The starting design is a 63-residue helical minibinder, modelled against a LysM domain-containing protein from Chloroflexota. All structures and binding effects described here are computed, and none has been measured.

Target sequence: MIRYLYVFILSQQMKRRDTMPKLEGDNLSAVYKKLAAEKRTEFARKVALLKTKAEHKVAAGETLSALALKYYGKSAKDYWMLIYEANKAAIGENPNVIKAGMVLKVPDLPEDMK

Starting binder: NSMSKEEIHDAFEERAIEVIQKGLLSETRTDNLLISFGELEEDELNSFKSEQDVVDFVDSFIN

The two are predicted to dock like this:
């Protein structure tokens, strides 16, 4: 079952084979975590190509979700993940930990998220 | 109570493939769906109580 989703995703993207992950294990959670990590890498590359819509200085108590609501009109995870990825070096590994005084780049929405 | 982890993953796979094949998710939204599901912790995964809960999770990424 899980091999079908993984193969399906690869076939849709026509990905090259310079590195082939080994999916021989049967731990479904580990396979989905690996797929998520690969997709996060691809997402970061897409975000790096987006132009910056705005720069925002974080106020006390603000969250990435609140910033997504302010700049995109939507607070869902899809939208605040854009801001997180554009600023991952400053924010670190936990998107819930943003601090007052941080200056975050707010990227334009990708065309396929409008 | 009600879904094994295998059942949850099977339901996710089935619905995810269906919505992608129907063109209901853009490429970026598809990536976000896969990221969001794969990053669920065990407590969050266990919060799915029925196949419909999984379908609702996938469908929340459509638009």
């Amino acid at each position: 079952m899980i091999r079908y989703l993984y193969v399906f995703i690869l076939s849709q993207q026509m990905k090259r084979r310079d590195t082939m992950p080994k999916l021989e294990g049967d731990n479904l959670s580990a396979v989905y975590k690996k797929l998520a990590a690969e997709k996060r890498t691809e997402f970061a590359r897409k975000v790096a190509l987006l132009k910056t819509k705005a720069e925002h200085k974080v106020a006390a108590g603000e969250t990435l979700s609140a910033l997504a609501l302010k700049y995109y009109g939507k607070s869902a995870k899809d939208y605040w993940m854009l801001i997180y990825e554009a600023n991952k070096a400053a924010i670190g590994e936990n998107p819930n930990v943003i601090k007052a005084g941080m200056v975050l780049k707010v990227p334009d929405l990708p065309e396929d998220m409008k | 109570n009600s879904m094994s982890k295998e059942e949850i993953h099977d339901a996710f796979e089935e619905r995810a493939i269906e919505v992608i094949q129907k063109g209901l998710l853009s490429e970026t939204r598809t990536d976000n769906l896969l990221i969001s599901f794969g990053e669920l912790e065990e407590d969050e995964l266990n919060s799915f109580k029925s196949e419909q809960d999984v379908v609702d999770f996938v469908d929340s990424f459509i638009n």

The binder's first helix lays H9, F12, E13 and I17 against the target's N-terminal residues and its L28 and Y32. In the second helix, the binder's L34 and I35 rest on a target helix bearing L35, K39, R40 and F43, while D31 and E39 form salt bridges to that helix. At the near end of the second helix, the binder's T28, R29 and N32 face the target's D78, Y79, D112 and M113.

Each variant is built from, and compared with, the best design so far, called the parent. Edits always refer to binder positions.

## Variant 1: positions 29 and 38

R29M/G38Y is predicted to be harmful. The binder's R29 forms a salt bridge with target D78 and hydrogen bonds to target Y79 and the M113 backbone, whereas methionine only rests against D78. The new Y38 reaches target L5 and Y32, but binder H9 loses its packing. Either lost polar bonds or crowding could be responsible.

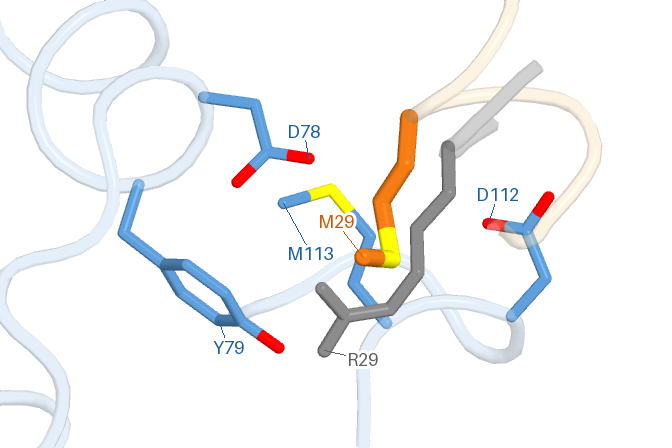
R29M beside target D78, Y79, D112 and M113, with the old side chain gray, the new one orange and the target's residues blue. In every panel, a dashed line is a polar contact in that particular model; the text counts only contacts that most of the models share.

## Variant 2: positions 29, 32 and 38

R29Q/N32D/G38A is predicted to be very harmful, and the binder no longer settles into a reliable pose. The edits remove a positive partner of target D78 and put a negative charge beside it, so repulsion is a plausible cause.

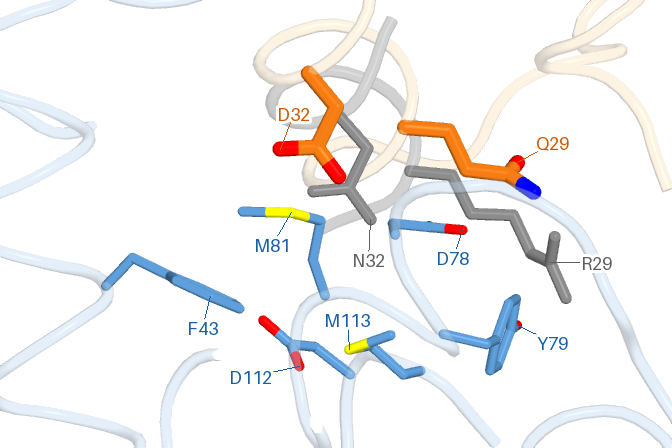
R29Q and N32D near target F43, D78, Y79 and M81.

## Variant 3: positions 13, 26 and 28

E13D/S26D/T28D is also predicted to be very harmful, leaving the placement uncertain. The binder's S26 and T28 both hydrogen-bond to target D112, which aspartates would probably repel. Shortening binder E13 may also keep it from reaching the backbone of target I2 and L5.

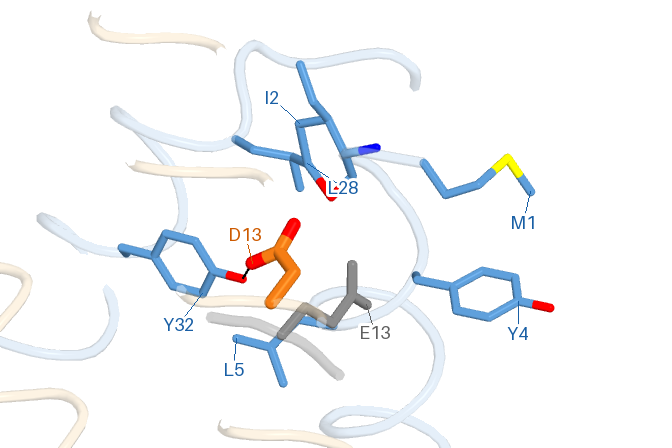
E13D with target M1, I2, Y4 and L5.

## Variant 4: positions 28, 29, 30 and 36

The prediction for T28E/R29Q/T30Q/S36A is strongly harmful, with no dependable model of the complex. An acid again replaces the threonine bonded to target D112, and the salt bridge to target D78 becomes impossible. Binder positions 30 and 36 have only modest contacts to lose.

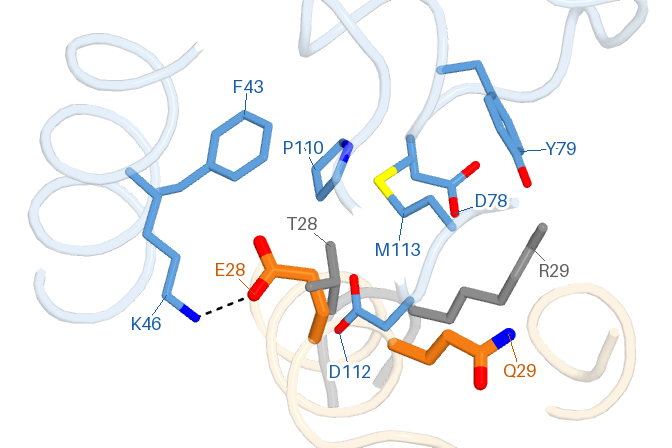
T28E and R29Q among target F43, D78, Y79, D112 and M113.

## Variant 5: positions 6, 9, 39 and 41

E6A/H9F/E39K/E41A is predicted to be very harmful. The binder's F9 keeps histidine's contacts with target L28 and Y32 and adds S29, while A6 and A41 give up light contacts. The likelier culprit is E39K, which turns a salt bridge with target R40 into a meeting of positive charges.

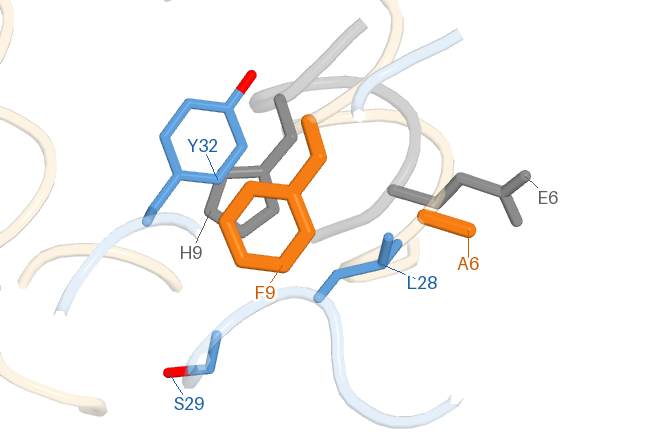
H9F and E6A beside target L28, S29 and Y32.

## Variant 6: positions 12, 13, 16 and 45

F12N/E13Y/A16E/L45F is predicted to be harmful. Asparagine loses the phenylalanine's packing on target L5 and Y32, and tyrosine touches target Y4 without the glutamate's backbone hydrogen bonds. The binder shifts, and the new contacts of its F45 with target I2, L28, S29 and Y32 apparently do not compensate.

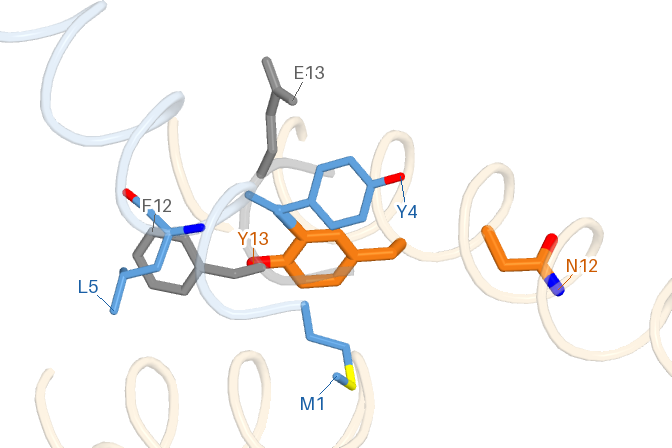
E13Y and F12N near target M1, Y4 and L5, with the old binder laid onto the new pose.

## Variant 7: positions 16, 28, 32 and 61

A16F/T28K/N32F/F61N is predicted to do great harm, and the binder moves. Its K28 lies against target D112 but lacks threonine's hydrogen bonds, so an opposite charge seems to be no substitute. Binder F32 adds contact with target M81, while N61 loses contact with target D78.

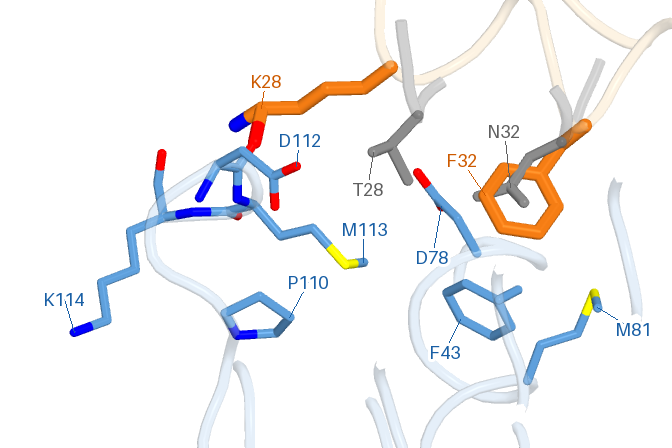
T28K and N32F with target F43, D78, M81, D112 and M113.

## Variant 8: positions 12 and 27

F12V/E27L is predicted to be harmless but brings no gain, so the parent stays. Valine gives up the packing on target L5 and Y32, and leucine gives up a salt bridge with target K46. Those contacts may be dispensable, or offset by new ones such as a hydrogen bond from binder E13 to target Y32.

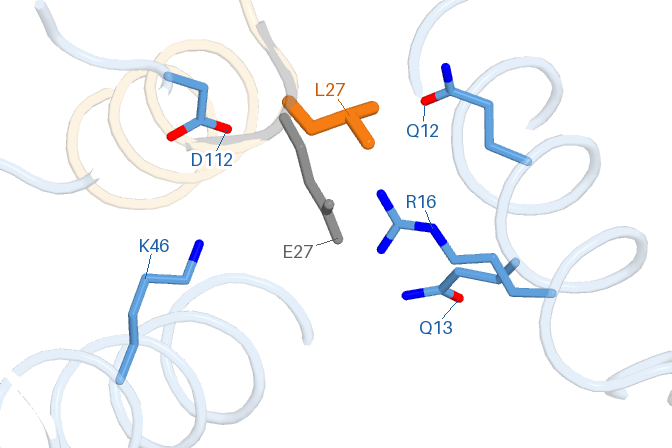
E27L near target Q12, Q13, R16, K46 and D112.

## Variant 9: positions 9, 28, 31 and 32

H9I/T28E/D31K/N32D is predicted to be very harmful, and no convincing pose emerges. The binder's D31 pairs with target K39 and K46, which a lysine would probably repel. The new acids would also face target D112 and D78, so several charge conflicts could contribute.

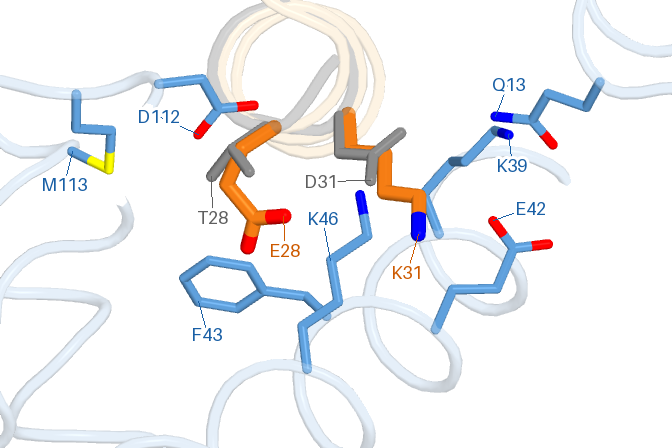
T28E and D31K near target K39, K46 and D112, with the variant laid onto the parent's pose.

## Variant 10: positions 10 and 32

For D10I/N32Y, the predicted effect is harmful. The binder's N32 sits against target F43 and D78, but tyrosine lies on target K77 and M81 instead, and the pose shifts. The rigid ring may fit this site poorly, though binder position 10 also loses its contact with target M1.

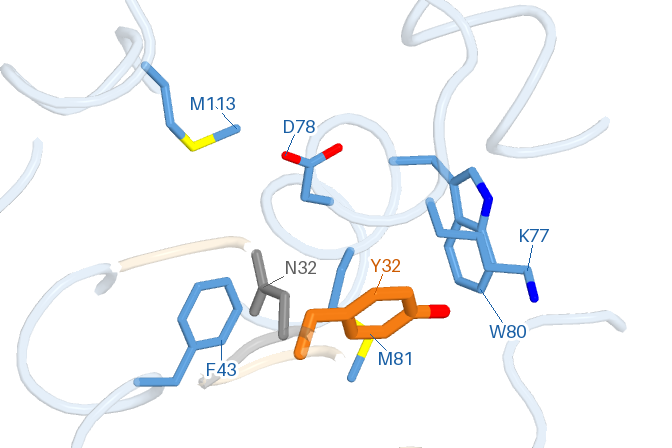
N32Y among target F43, K77, D78 and M81.

## Variant 11: positions 9, 34 and 40

H9N/L34K/L40A is predicted to be severely harmful. The binder's L34 packs against target I9, L35 and K39, whereas lysine keeps only K39, whose charge it shares, and the binder is displaced. This is the likeliest cause, since binder N9 retains histidine's partners and L40 had little contact to lose.

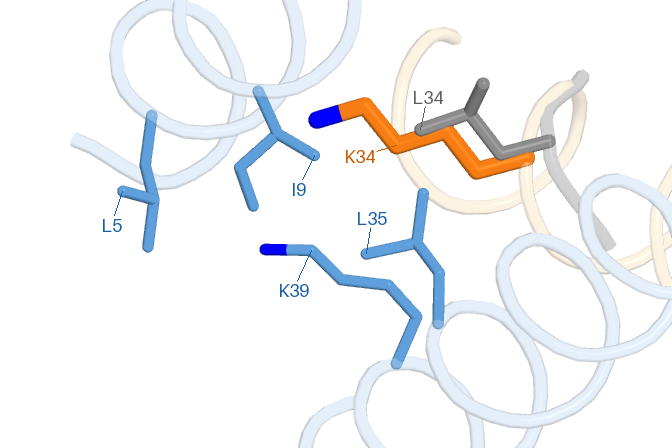
L34K beside target L5, I9, L35 and K39.

## Variant 12: positions 9, 17 and 29

H9F/I17M/R29K is predicted to be helpful and becomes the parent. Binder F9 extends its packing to target S29, and M17 covers target Y4, L5 and F8 as isoleucine did. Binder K29 loses arginine's hydrogen bonds but keeps the salt bridge to target D78 and no longer sits close to target K74. No single edit can be credited, although the presence of H9F here supports the suspicion of E39K in variant 5.

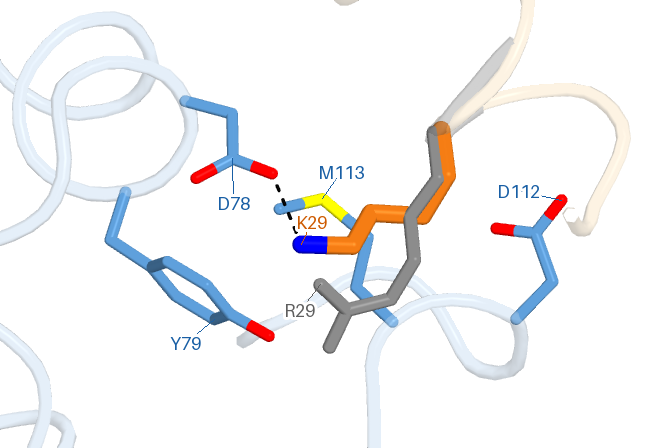
R29K with target D78, Y79, D112 and M113.

## Variant 13: positions 13, 27, 31 and 39

E13I/E27Q/D31E/E39K is predicted to be very harmful, with the pose left unresolved. In the parent, binder E13 pairs with target R3 and hydrogen-bonds to the nearby backbone, which isoleucine's side chain cannot do. Binder E39 pairs with target R40 and K77, so reversing its charge is again suspect.

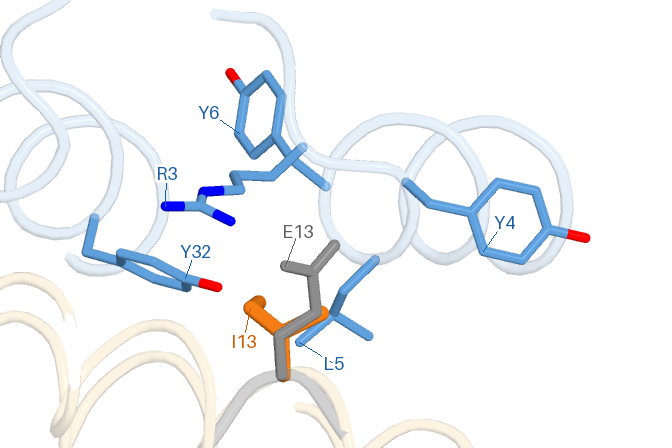
E13I near target R3, Y4 and L5, with the variant laid onto the parent's pose.

## Variant 14: positions 28 and 32

T28E/N32E is predicted to be strongly harmful and yields no trustworthy pose. The glutamates would face target D112 and D78, which suggests that this patch rejects added negative charge.

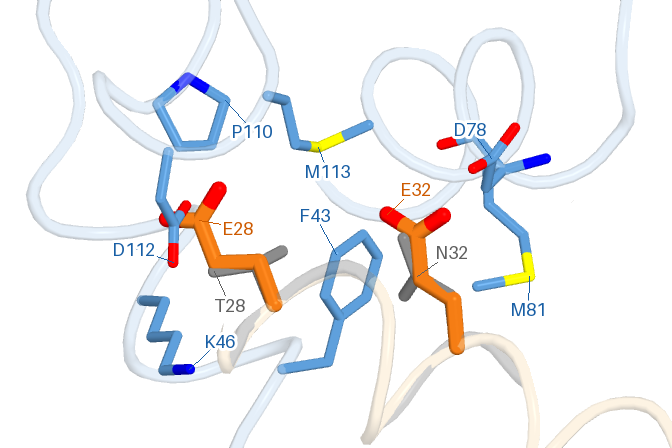
T28E and N32E near target F43, D78 and D112, with the variant laid onto the parent's pose.

## Variant 15: positions 32 and 38

N32D/G38A is likewise predicted to be very harmful, and the binder cannot be placed with confidence. These edits recur from variant 2, now with a positive charge kept at binder position 29. Aspartate probably repels target D78, but alanine could also crowd the spot where glycine grazes target Y32, K33 and A36.

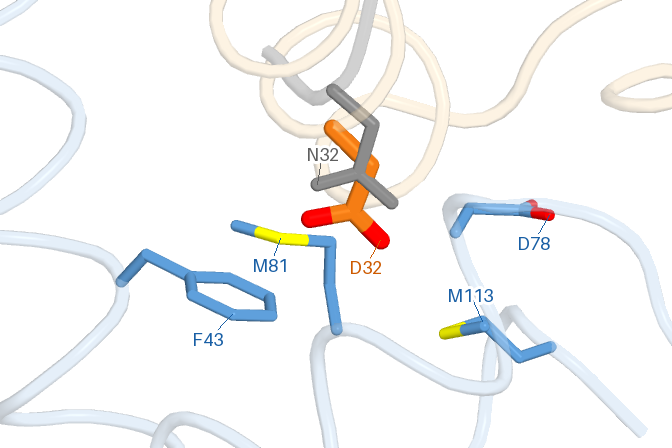
N32D beside target F43, D78, M81 and M113.

## Variant 16: positions 29, 39 and 61

The predicted effect of K29L/E39I/F61M is very harmful. Leucine still touches target D78 but cannot pair with its charge, isoleucine loses the salt bridges to target R40 and K77, and methionine only brushes D78. The nonpolar replacements apparently cannot make up for the lost charge pairs.

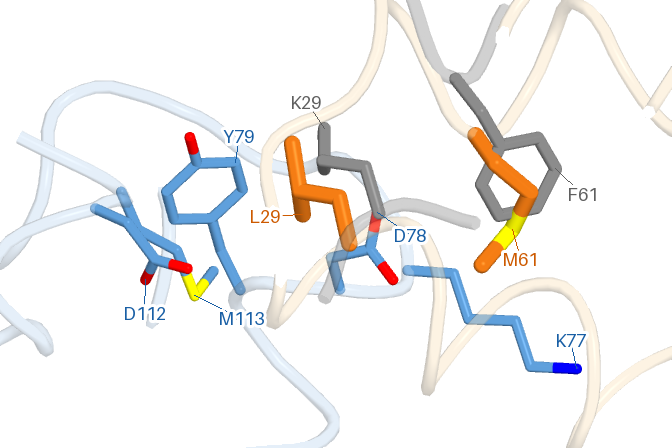
K29L and F61M near target K77, D78, Y79 and M113.

## Variant 17: positions 24 and 32

L24Q/N32M is predicted to be helpful, and both edits are carried forward. The parent's N32 touches only target D78, whereas methionine also reaches target F43, M81, L82 and M113. A flexible, uncharged chain seems to suit this largely hydrophobic pocket better than the acids or rings tried earlier. Binder position 24 has no lasting target contact, so N32M is the likelier contributor, though it is not tested alone.

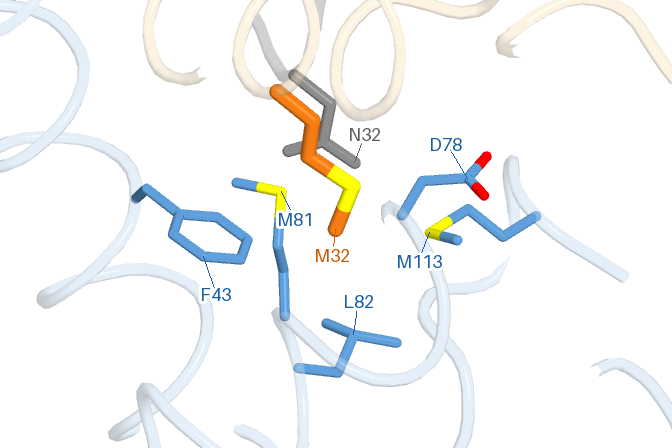
N32M among target F43, D78, M81, L82 and M113.

## Variant 18: positions 6, 10 and 35

E6Q/D10N/I35V is predicted to be harmful. Valine keeps isoleucine's contacts with target K39, R40 and M81 but falls short of F43. D10N also removes a salt bridge that the parent makes with target R3, so either loss could matter. Binder position 6 remains marginal.

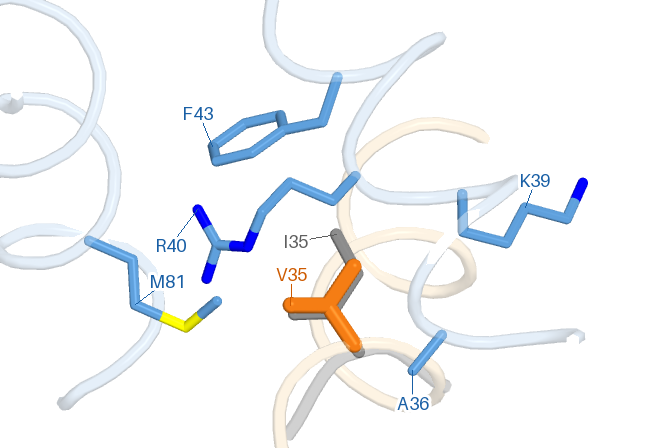
I35V beside target K39, R40, F43 and M81.

## Variant 19: positions 19, 32, 55 and 62

V19L/M32L/V55I/I62K is predicted to be helpful and replaces the parent. Leucine keeps methionine's contacts with target F43, D78, M81 and M113 but not L82, and the other edited residues make no lasting target contact. Binder S36 and F61 gain contacts with target K77, while binder E13 loses its hydrogen bonds to the target backbone. The contacts do not clearly explain the gain, which might come from changes within the binder.

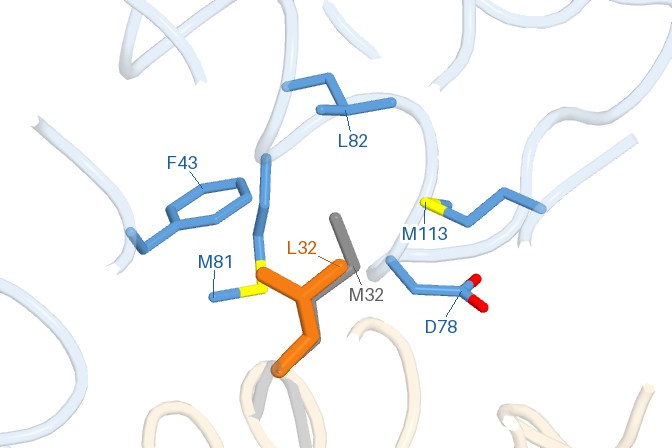
M32L with target F43, D78, M81, L82 and M113.

## The resulting design

The best design is variant 19, which carries H9F/I17M/V19L/L24Q/R29K/N32L/V55I/I62K relative to the start. It is predicted to be a large improvement, and its interface is modelled with confidence.

Final binder: NSMSKEEIFDAFEERAMELIQKGQLSETKTDLLLISFGELEEDELNSFKSEQDVIDFVDSFKN

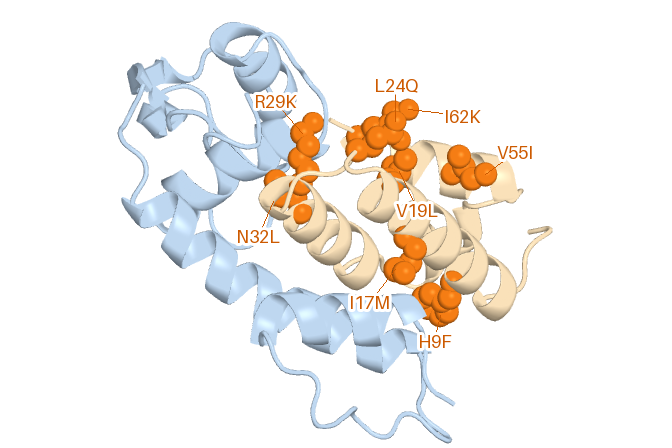
The whole final complex, with the target pale blue, the binder pale orange and the side chains that differ from the start as orange spheres.

## What the target wants

Because edits come in groups, each preference is an inference. The predictions favor a hydrophobic center on the binder's second helix, with leucine or methionine at 32 against target F43, M81 and M113, isoleucine at 35 reaching target F43, and leucine at 34 against target L35.

Around that center, they favor matched polar partners. The binder's S26 and T28 hydrogen-bond to target D112, a positive residue at 29 pairs with target D78, and the acids at 31 and 39 pair with target K39 and R40.

On the first helix, the favored design has F9 on target L28 and Y32, M17 on target L5 and F8, and E13 hydrogen-bonded to target Y32. Binder positions 12 and 27 appear more tolerant.

The predictions disfavor acids at binder positions 28 and 32, aromatic rings at 32, an uncharged residue at 29, and lysine at 28, 31, 34 or 39. Every variant that replaces the binder's E13 or G38 also fares worse, so both are best kept.